The target is a DUF4327 domain-containing protein from Cyanophyceae.

Target sequence: MAVLERYCISDFQDEVRALVARGSVGRQQRIYELKRFFDDRQWPEVEHLLNEYDYLLRGRIIDLVGAECWTND

Starting nanobody, numbered sequentially along the chain: QVQLVESGGGMVQPGGSLRLSCAASGFSMFFSNMHWVRRAPGKGPEWVSTISGSGDTIYYADSVKGRFTISRDNAKNTLYLQMNSLKPEDTALYYCAKGILNEPPGIEGLPYWGQGTQVTVSS

Co-folded model of the target and the binder:
Amino acid sequence: MAVLERYCISDFQDEVRALVARGSVGRQQRIYELKRFFDDRQWPEVEHLLNEYDYLLRGRIIDLVGAECWTND
Amino acid sequence: QVQLVESGGGMVQPGGSLRLSCAASGFSMFFSNMHWVRRAPGKGPEWVSTISGSGDTIYYADSVKGRFTISRDNAKNTLYLQMNSLKPEDTALYYCAKGILNEPPGIEGLPYWGQGTQVTVSS
Repeated sequence: MAVLERYCISDFQDEVRALVARGSVGRQQRIYELKRFFDDRQWPEVEHLLNEYDYLLRGRIIDLVGAECWTND
Repeated sequence: QVQLVESGGGMVQPGGSLRLSCAASGFSMFFSNMHWVRRAPGKGPEWVSTISGSGDTIYYADSVKGRFTISRDNAKNTLYLQMNSLKPEDTALYYCAKGILNEPPGIEGLPYWGQGTQVTVSS
């Protein structure tokens, strides 16, 4: 069962949660601000993934990864 | 659960070649920088190479530039390091390490590491 190259939204969400946890981005920032963490060939693939799951680029990171848990801060 | 397992180390004569592999699981390599870092006997960690999630952005330490090639295989979720023209100075434990997306941390900020694979270059 090959899950590679079929990018799971949950894998992407986990990466973004890790960025939030280390303070590299804020939960109130726009999803399109994540573009700086990808090269020019990656970002269109990320846009396709987000569109597939109905996430808007102008939406906020909190919309993508959910509310921050108090015990994790 | 990020897991990284290195393999492909061994003993080789100077001038020889080896190919290291790092099998990754628990994440998609496409999203993250991947790194090779080595530790020679009695020395601290030395960064070797970095490859971006797509493979389009690649960096090498000056000491290996032109001799080592980092690559990835997305279908296998596996990172590679082709090492040519090996020198005794390349003797070290070689680690695979993962960043968070393409964020450019120093090696001291990398959250995920494998156990390493030994490379020994001697006559």

Every structure and outcome described here comes from computational prediction, with no affinity measured.

## Design 1: S28T

In the binder's CDR1, S28 rests against target D11. Tighter binding to the target is computed for S28T.

T28 hydrogen-bonds to D11 through both its side chain and its backbone, and also reaches target Y7, although binder F31 loses contact with target E15. Threonine's extra methyl group probably adds packing while holding the hydroxyl toward the carboxylate. This design becomes the parent sequence.

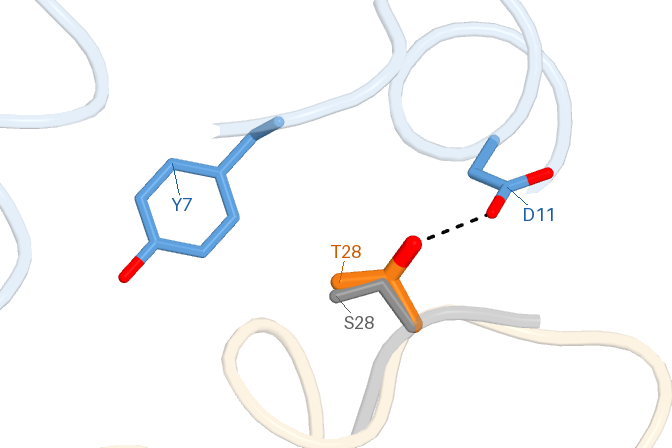
S28T beside target Y7 and D11, with the old side chain gray, the new one orange and target residues blue. Here and below, any dashes link polar atoms that lie close in one sampled model; the text counts only contacts that most of the models share.

## Design 2: I100L+N102P

In CDR3, I100 lies against target E15, A18, L19 and R22, while N102 pairs its backbone with that of target F37 and hydrogen-bonds to target Q42. Versus the parent sequence, I100L+N102P is predicted to bind far worse.

The model cannot place the variant reliably. Proline lacks both a backbone NH and asparagine's amide, so it may break those bonds, but leucine's different branching could also contribute. Neither substitution is kept.

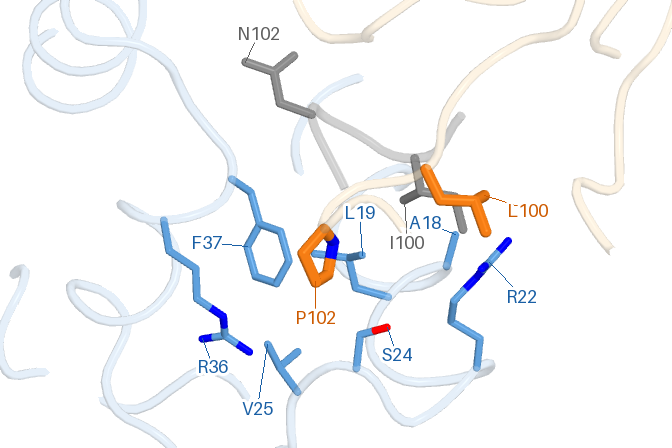
I100L+N102P laid onto the parent's pose, near target A18, L19, R22 and F37.

## Design 3: F30Y+S54G

Binder F30, in CDR1, contacts target Y7, Q42 and E45, and S54, in CDR2, hydrogen-bonds to target D39. In the F30Y+S54G mutant, predicted binding is enhanced.

Y30 keeps the ring's contacts and adds a hydrogen bond to E45. The backbones of binder G54, G55 and D56 now all bond to D39, and binder F31 regains target E15. Glycine's flexibility may let the loop settle around the carboxylate, though this comparison cannot divide the credit. Both substitutions join T28 in the parent sequence.

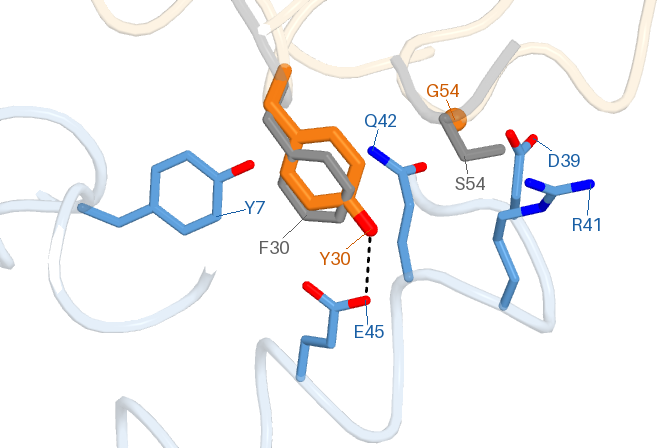
F30Y+S54G with target Y7, D39, R41, Q42 and E45.

## Design 4: T28S

Binder T28 touches target Y7 and is hydrogen-bonded to target D11. The computation for T28S gives weaker binding.

Serine still touches both residues but loses the hydrogen bonds, and binder Y30 no longer packs against target E45. As in design 1, a hydroxyl alone seems less useful than one positioned by a branched side chain. T28 stays.

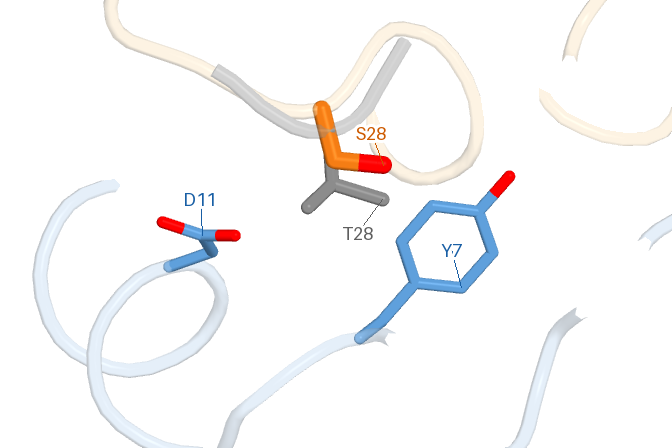
T28S next to target Y7 and D11.

## Design 5: G53S+L101K

G53, in CDR2, only grazes target D39 and Q42. L101, in CDR3, nestles among target E15, L19, F37 and F38, with its backbone bonded to E15. Compared with the parent sequence, G53S+L101K is expected to bind far worse.

No dependable bound structure emerges. Putting a charge into a largely hydrophobic pocket is a likely cause, though serine might also crowd CDR2. The parent sequence is unchanged.

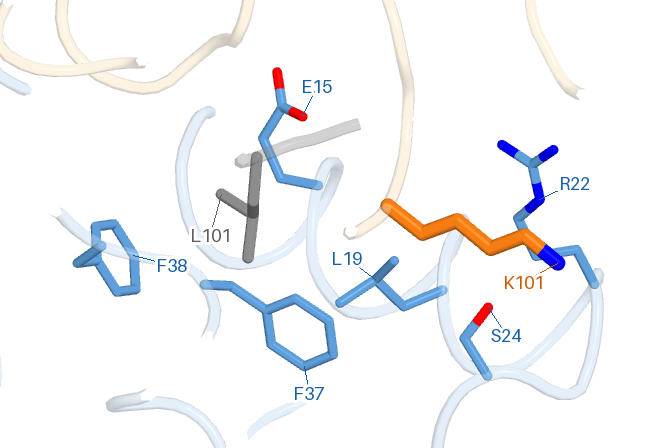
L101K laid onto the parent's pose, with target E15, L19, F37 and F38.

## Design 6: F31M

The ring of F31, in CDR1, sits against target Y7, D11, F12 and E15. With F31M, modelled binding is greatly diminished.

Methionine retains only Y7 and F12. Binder T28 also loses its packing and backbone bond to D11, and a new bond from the binder's G54 backbone to target R41 does not compensate. A broad, rigid ring probably fills this site and braces CDR1 in a way that a flexible chain cannot. F31 is retained.

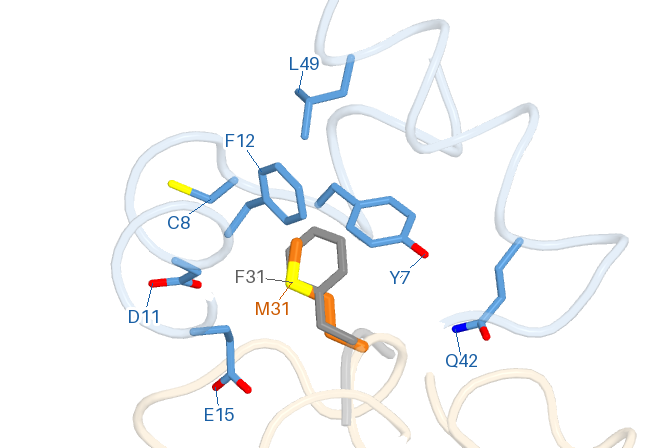
F31M among target Y7, D11, F12 and E15.

## Design 7: Y30F

Binder Y30 lies against target Y7, Q42 and E45, and its hydroxyl bonds to E45. Essentially unaltered binding is computed for Y30F.

Phenylalanine gives up that bond but keeps the packing and the backbone bond to Q42. Elsewhere, binder F31 gains a backbone bond to Q42, while binder D56 and N102 lose bonds to target D39. The ring appears to matter more than its hydroxyl. The parent sequence keeps Y30.

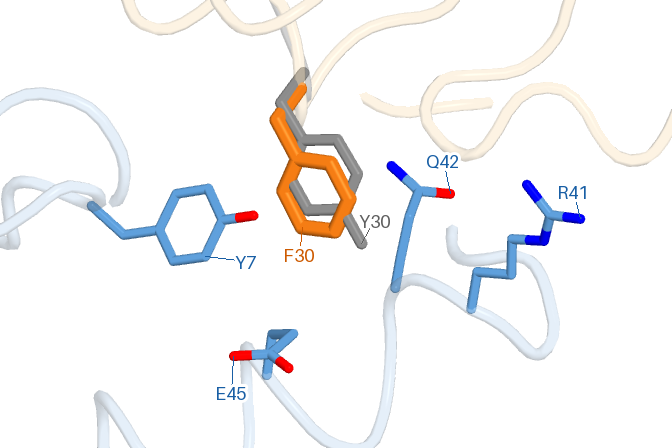
Y30F with target Y7, R41, Q42 and E45.

## Design 8: I100N

Binder I100 covers a stretch of target helix at E15, A18, L19 and R22. Against the parent sequence, I100N is predicted to bind far worse.

The complex is too uncertain for contacts to be assigned. Asparagine is not much smaller than isoleucine but is polar, so it likely suits neither A18 and L19 nor the hydrocarbon stems of E15 and R22. I100 remains.

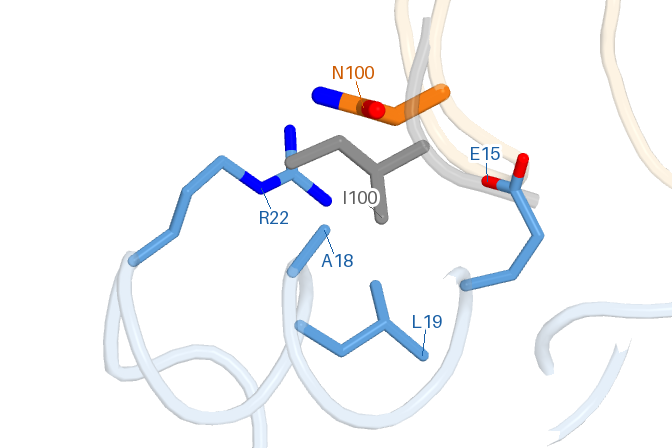
I100N facing target E15, A18, L19 and R22.

## Design 9: Y30V+N102S

Binder Y30 contacts target Y7, Q42 and E45. Binder N102 hydrogen-bonds to the backbone of target F37 and, in this parent, to target D39 and Q42. For the Y30V+N102S mutant, predicted binding is sharply diminished.

The model settles on no trustworthy arrangement. Valine removes the ring, and serine may be too short to reach asparagine's partners; either or both could be responsible. The pair is dropped.

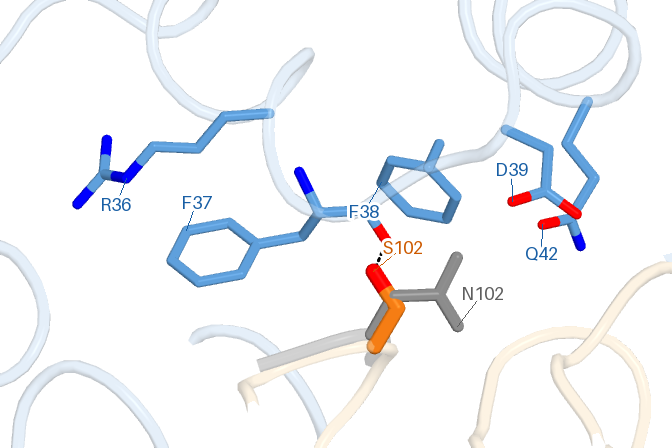
N102S near target F37, F38, D39 and Q42.

## Design 10: I100L+L101V

Together, binder I100 and L101 cover target E15, A18, L19, R22, F37 and F38. Much weaker binding is computed for I100L+L101V.

The binder's position is left unresolved. Both replacements are hydrophobic, which suggests that this surface is also sensitive to length and branching. Their separate effects are unknown, and neither is carried forward.

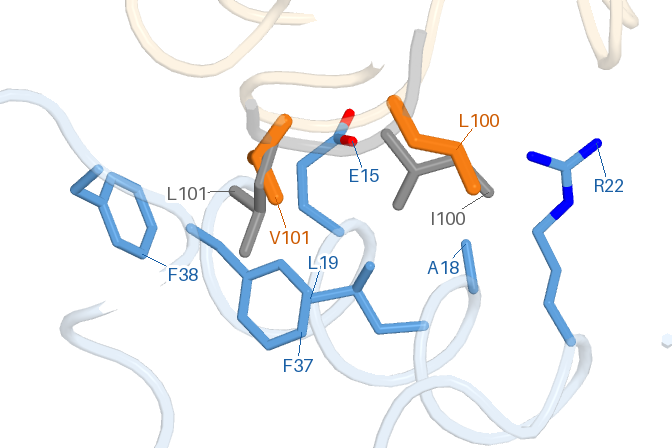
I100L+L101V with target E15, A18, L19, R22, F37 and F38.

## Design 11: P105V

P105, in CDR3, makes no consistent contact with the target. Versus the parent sequence, P105V is predicted to bind better.

Valine only brushes target R22, so the contacts do not explain the gain. One possibility is that releasing proline's backbone constraint helps CDR3 adopt its bound shape. V105 enters the parent sequence alongside T28, Y30 and G54.

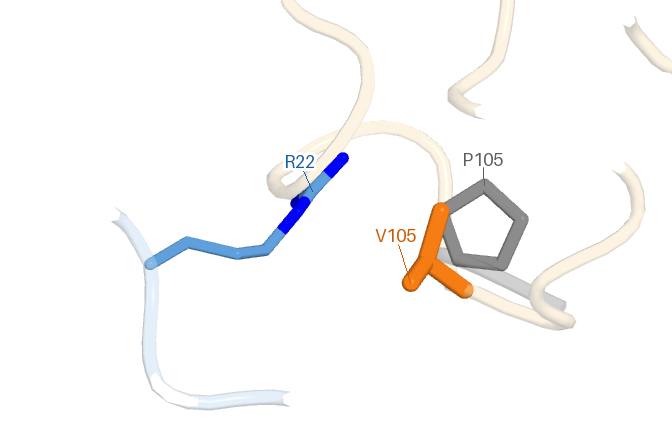
P105V and target R22.

## Design 12: L101A

Binder L101 occupies the pocket formed by target E15, L19, F37 and F38. In the L101A mutant, computed binding is diminished.

Alanine keeps the backbone bond to E15 and still touches L19 and F38, but no longer packs against E15 or F37. Binder S32 and I100 also lose contacts with E15, and binder N102 loses its side-chain bond to the F37 backbone. Leucine's bulk probably helps seat its neighbours as well as filling the pocket. L101 stays.

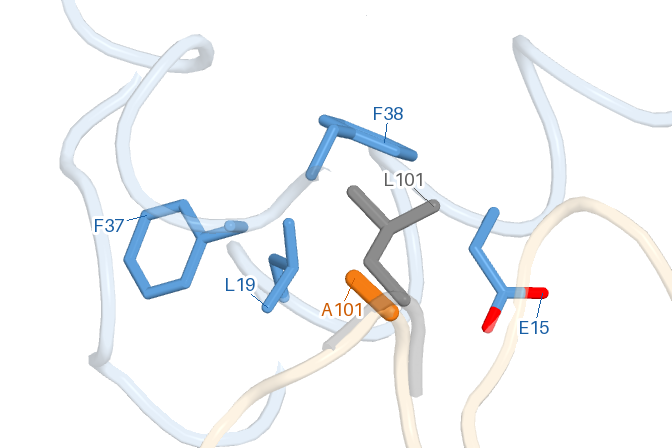
L101A among target E15, L19, F37 and F38.

## Design 13: G53H+N102M

Binder G53 lightly touches target D39 and Q42, while the amide of binder N102 bonds to Q42 and the backbone of target F37. Relative to the parent sequence, G53H+N102M is expected to bind far worse.

H53 leans on Q42. M102 keeps the backbone pairing with F37 and touches target F37, F38 and D39, but the amide's bonds are gone. Binder S52 and G54 lose their bonds to D39, and binder F31 loses target E15. Added bulk seems a poor exchange for this polar network, though neither substitution can be singled out. Both are set aside.

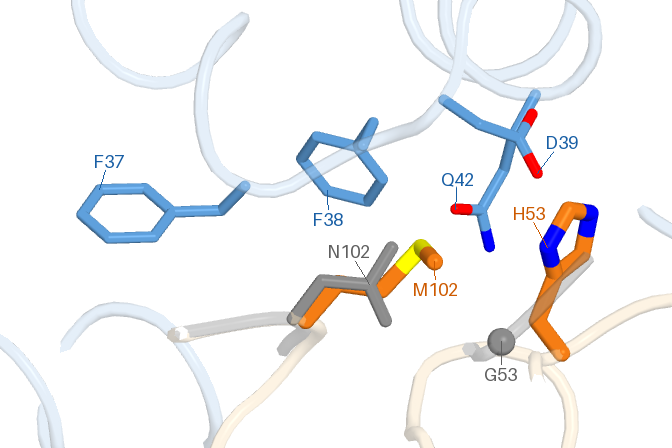
G53H+N102M with target F37, F38, D39 and Q42.

## Design 14: Y30F

With V105 now present, binder Y30 still contacts target Y7, Q42 and E45 and hydrogen-bonds to E45. The computation for Y30F gives about the same binding.

The ring's packing survives without the hydroxyl bond. Binder G55 and D56 lose their backbone bonds to target D39, while D56 gains a bond to the backbone of target R41. As in design 7, the hydroxyl looks dispensable, perhaps because water can satisfy E45 equally well. Y30 is kept.

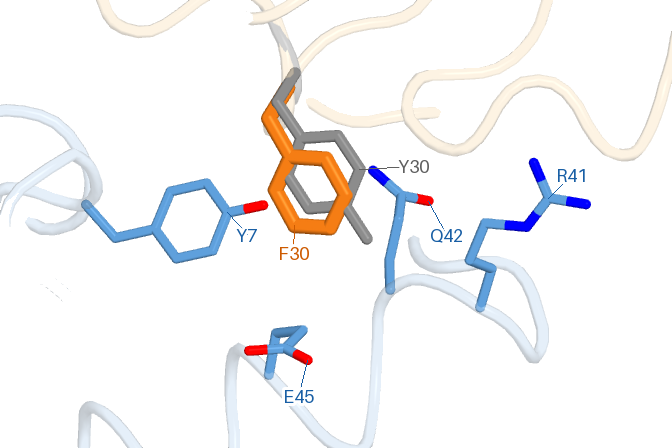
Y30F beside target Y7, R41, Q42 and E45.

## Design 15: L101K

Binder L101 sits against target L19, F37 and F38, as well as the acidic E15. For L101K alone, predicted binding is greatly diminished.

No reliable complex is obtained. The nearby carboxylate apparently cannot repay the cost of placing lysine among nonpolar groups. This substitution would suffice to explain design 5, leaving the effect of G53S unknown. The parent sequence retains leucine.

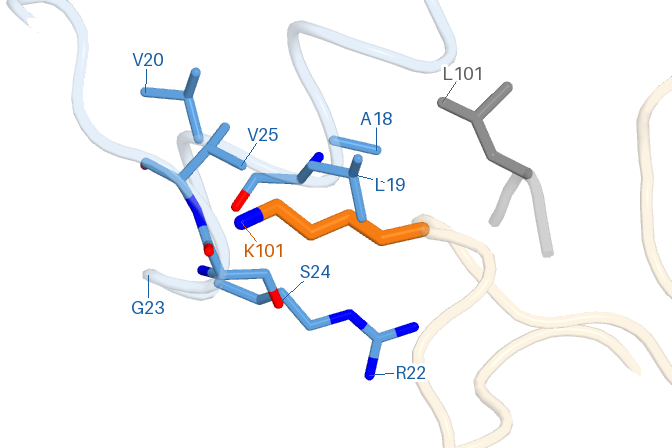
L101K laid onto the parent's pose, near target A18, L19, R22 and S24.

## Design 16: G54S

Binder G54 hydrogen-bonds to target D39 through its backbone. Versus the parent sequence, G54S is predicted to bind about equally well.

Serine keeps that bond, adds others to target D39 and R41, and packs against both and target Q42. In exchange, binder G55 and D56 lose their backbone bonds to D39, and binder T28 loses target Y7. These changes may roughly cancel. Since undoing either half of design 3 has little effect, its gain cannot be assigned to one substitution. G54 stays.

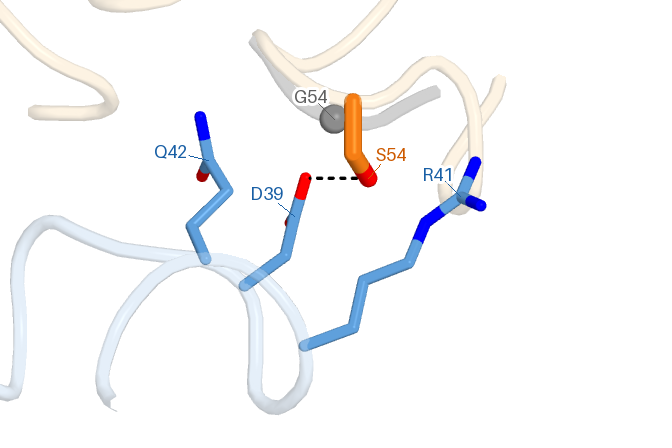
G54S with target D39, R41 and Q42.

## The final design and the target's preferences

The best-ranked sequence is design 11, carrying S28T+F30Y+S54G+P105V. It is predicted to bind far better than the start, and its interface is modelled with confidence.

Final sequence: QVQLVESGGGMVQPGGSLRLSCAASGFTMYFSNMHWVRRAPGKGPEWVSTISGGGDTIYYADSVKGRFTISRDNAKNTLYLQMNSLKPEDTALYYCAKGILNEPVGIEGLPYWGQGTQVTVSS

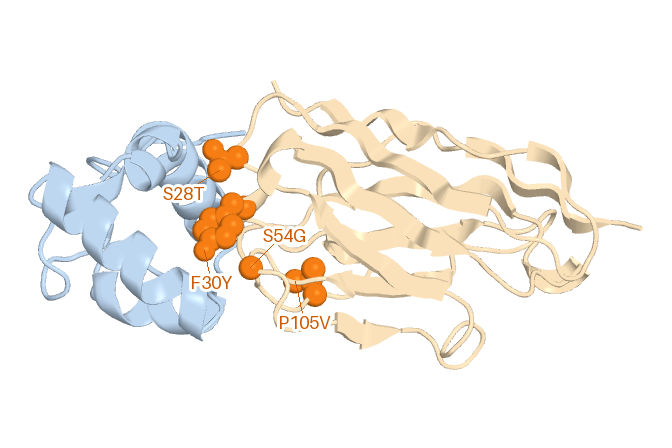
The final complex, with the target pale blue, the binder pale orange and side chains that differ from the start as orange spheres.

In CDR1, the predictions favor threonine over serine at 28 for bonding to target D11, either tyrosine or phenylalanine at 30, and phenylalanine at 31 against target Y7 and F12. In CDR2, they favor small residues around target D39, with glycine or serine serving at 54.

In CDR3, they favor I100 and L101 on the hydrophobic surface around target L19, F37 and F38, and valine over proline at 105. N102 appears valuable for its bonds to target F37 and Q42, although it is only ever changed alongside another residue. The final model also has salt bridges from binder K98 to target E15 and from binder E103 to target R22, neither tested by substitution.

The predictions argue against asparagine at 100, a charged or shortened side chain at 101, and loss of the ring at 31. They also disfavor reshaping 100 and 101 together, even with similar hydrophobic residues, or trading the hydrogen bonds around target F37, D39 and Q42 for bulk.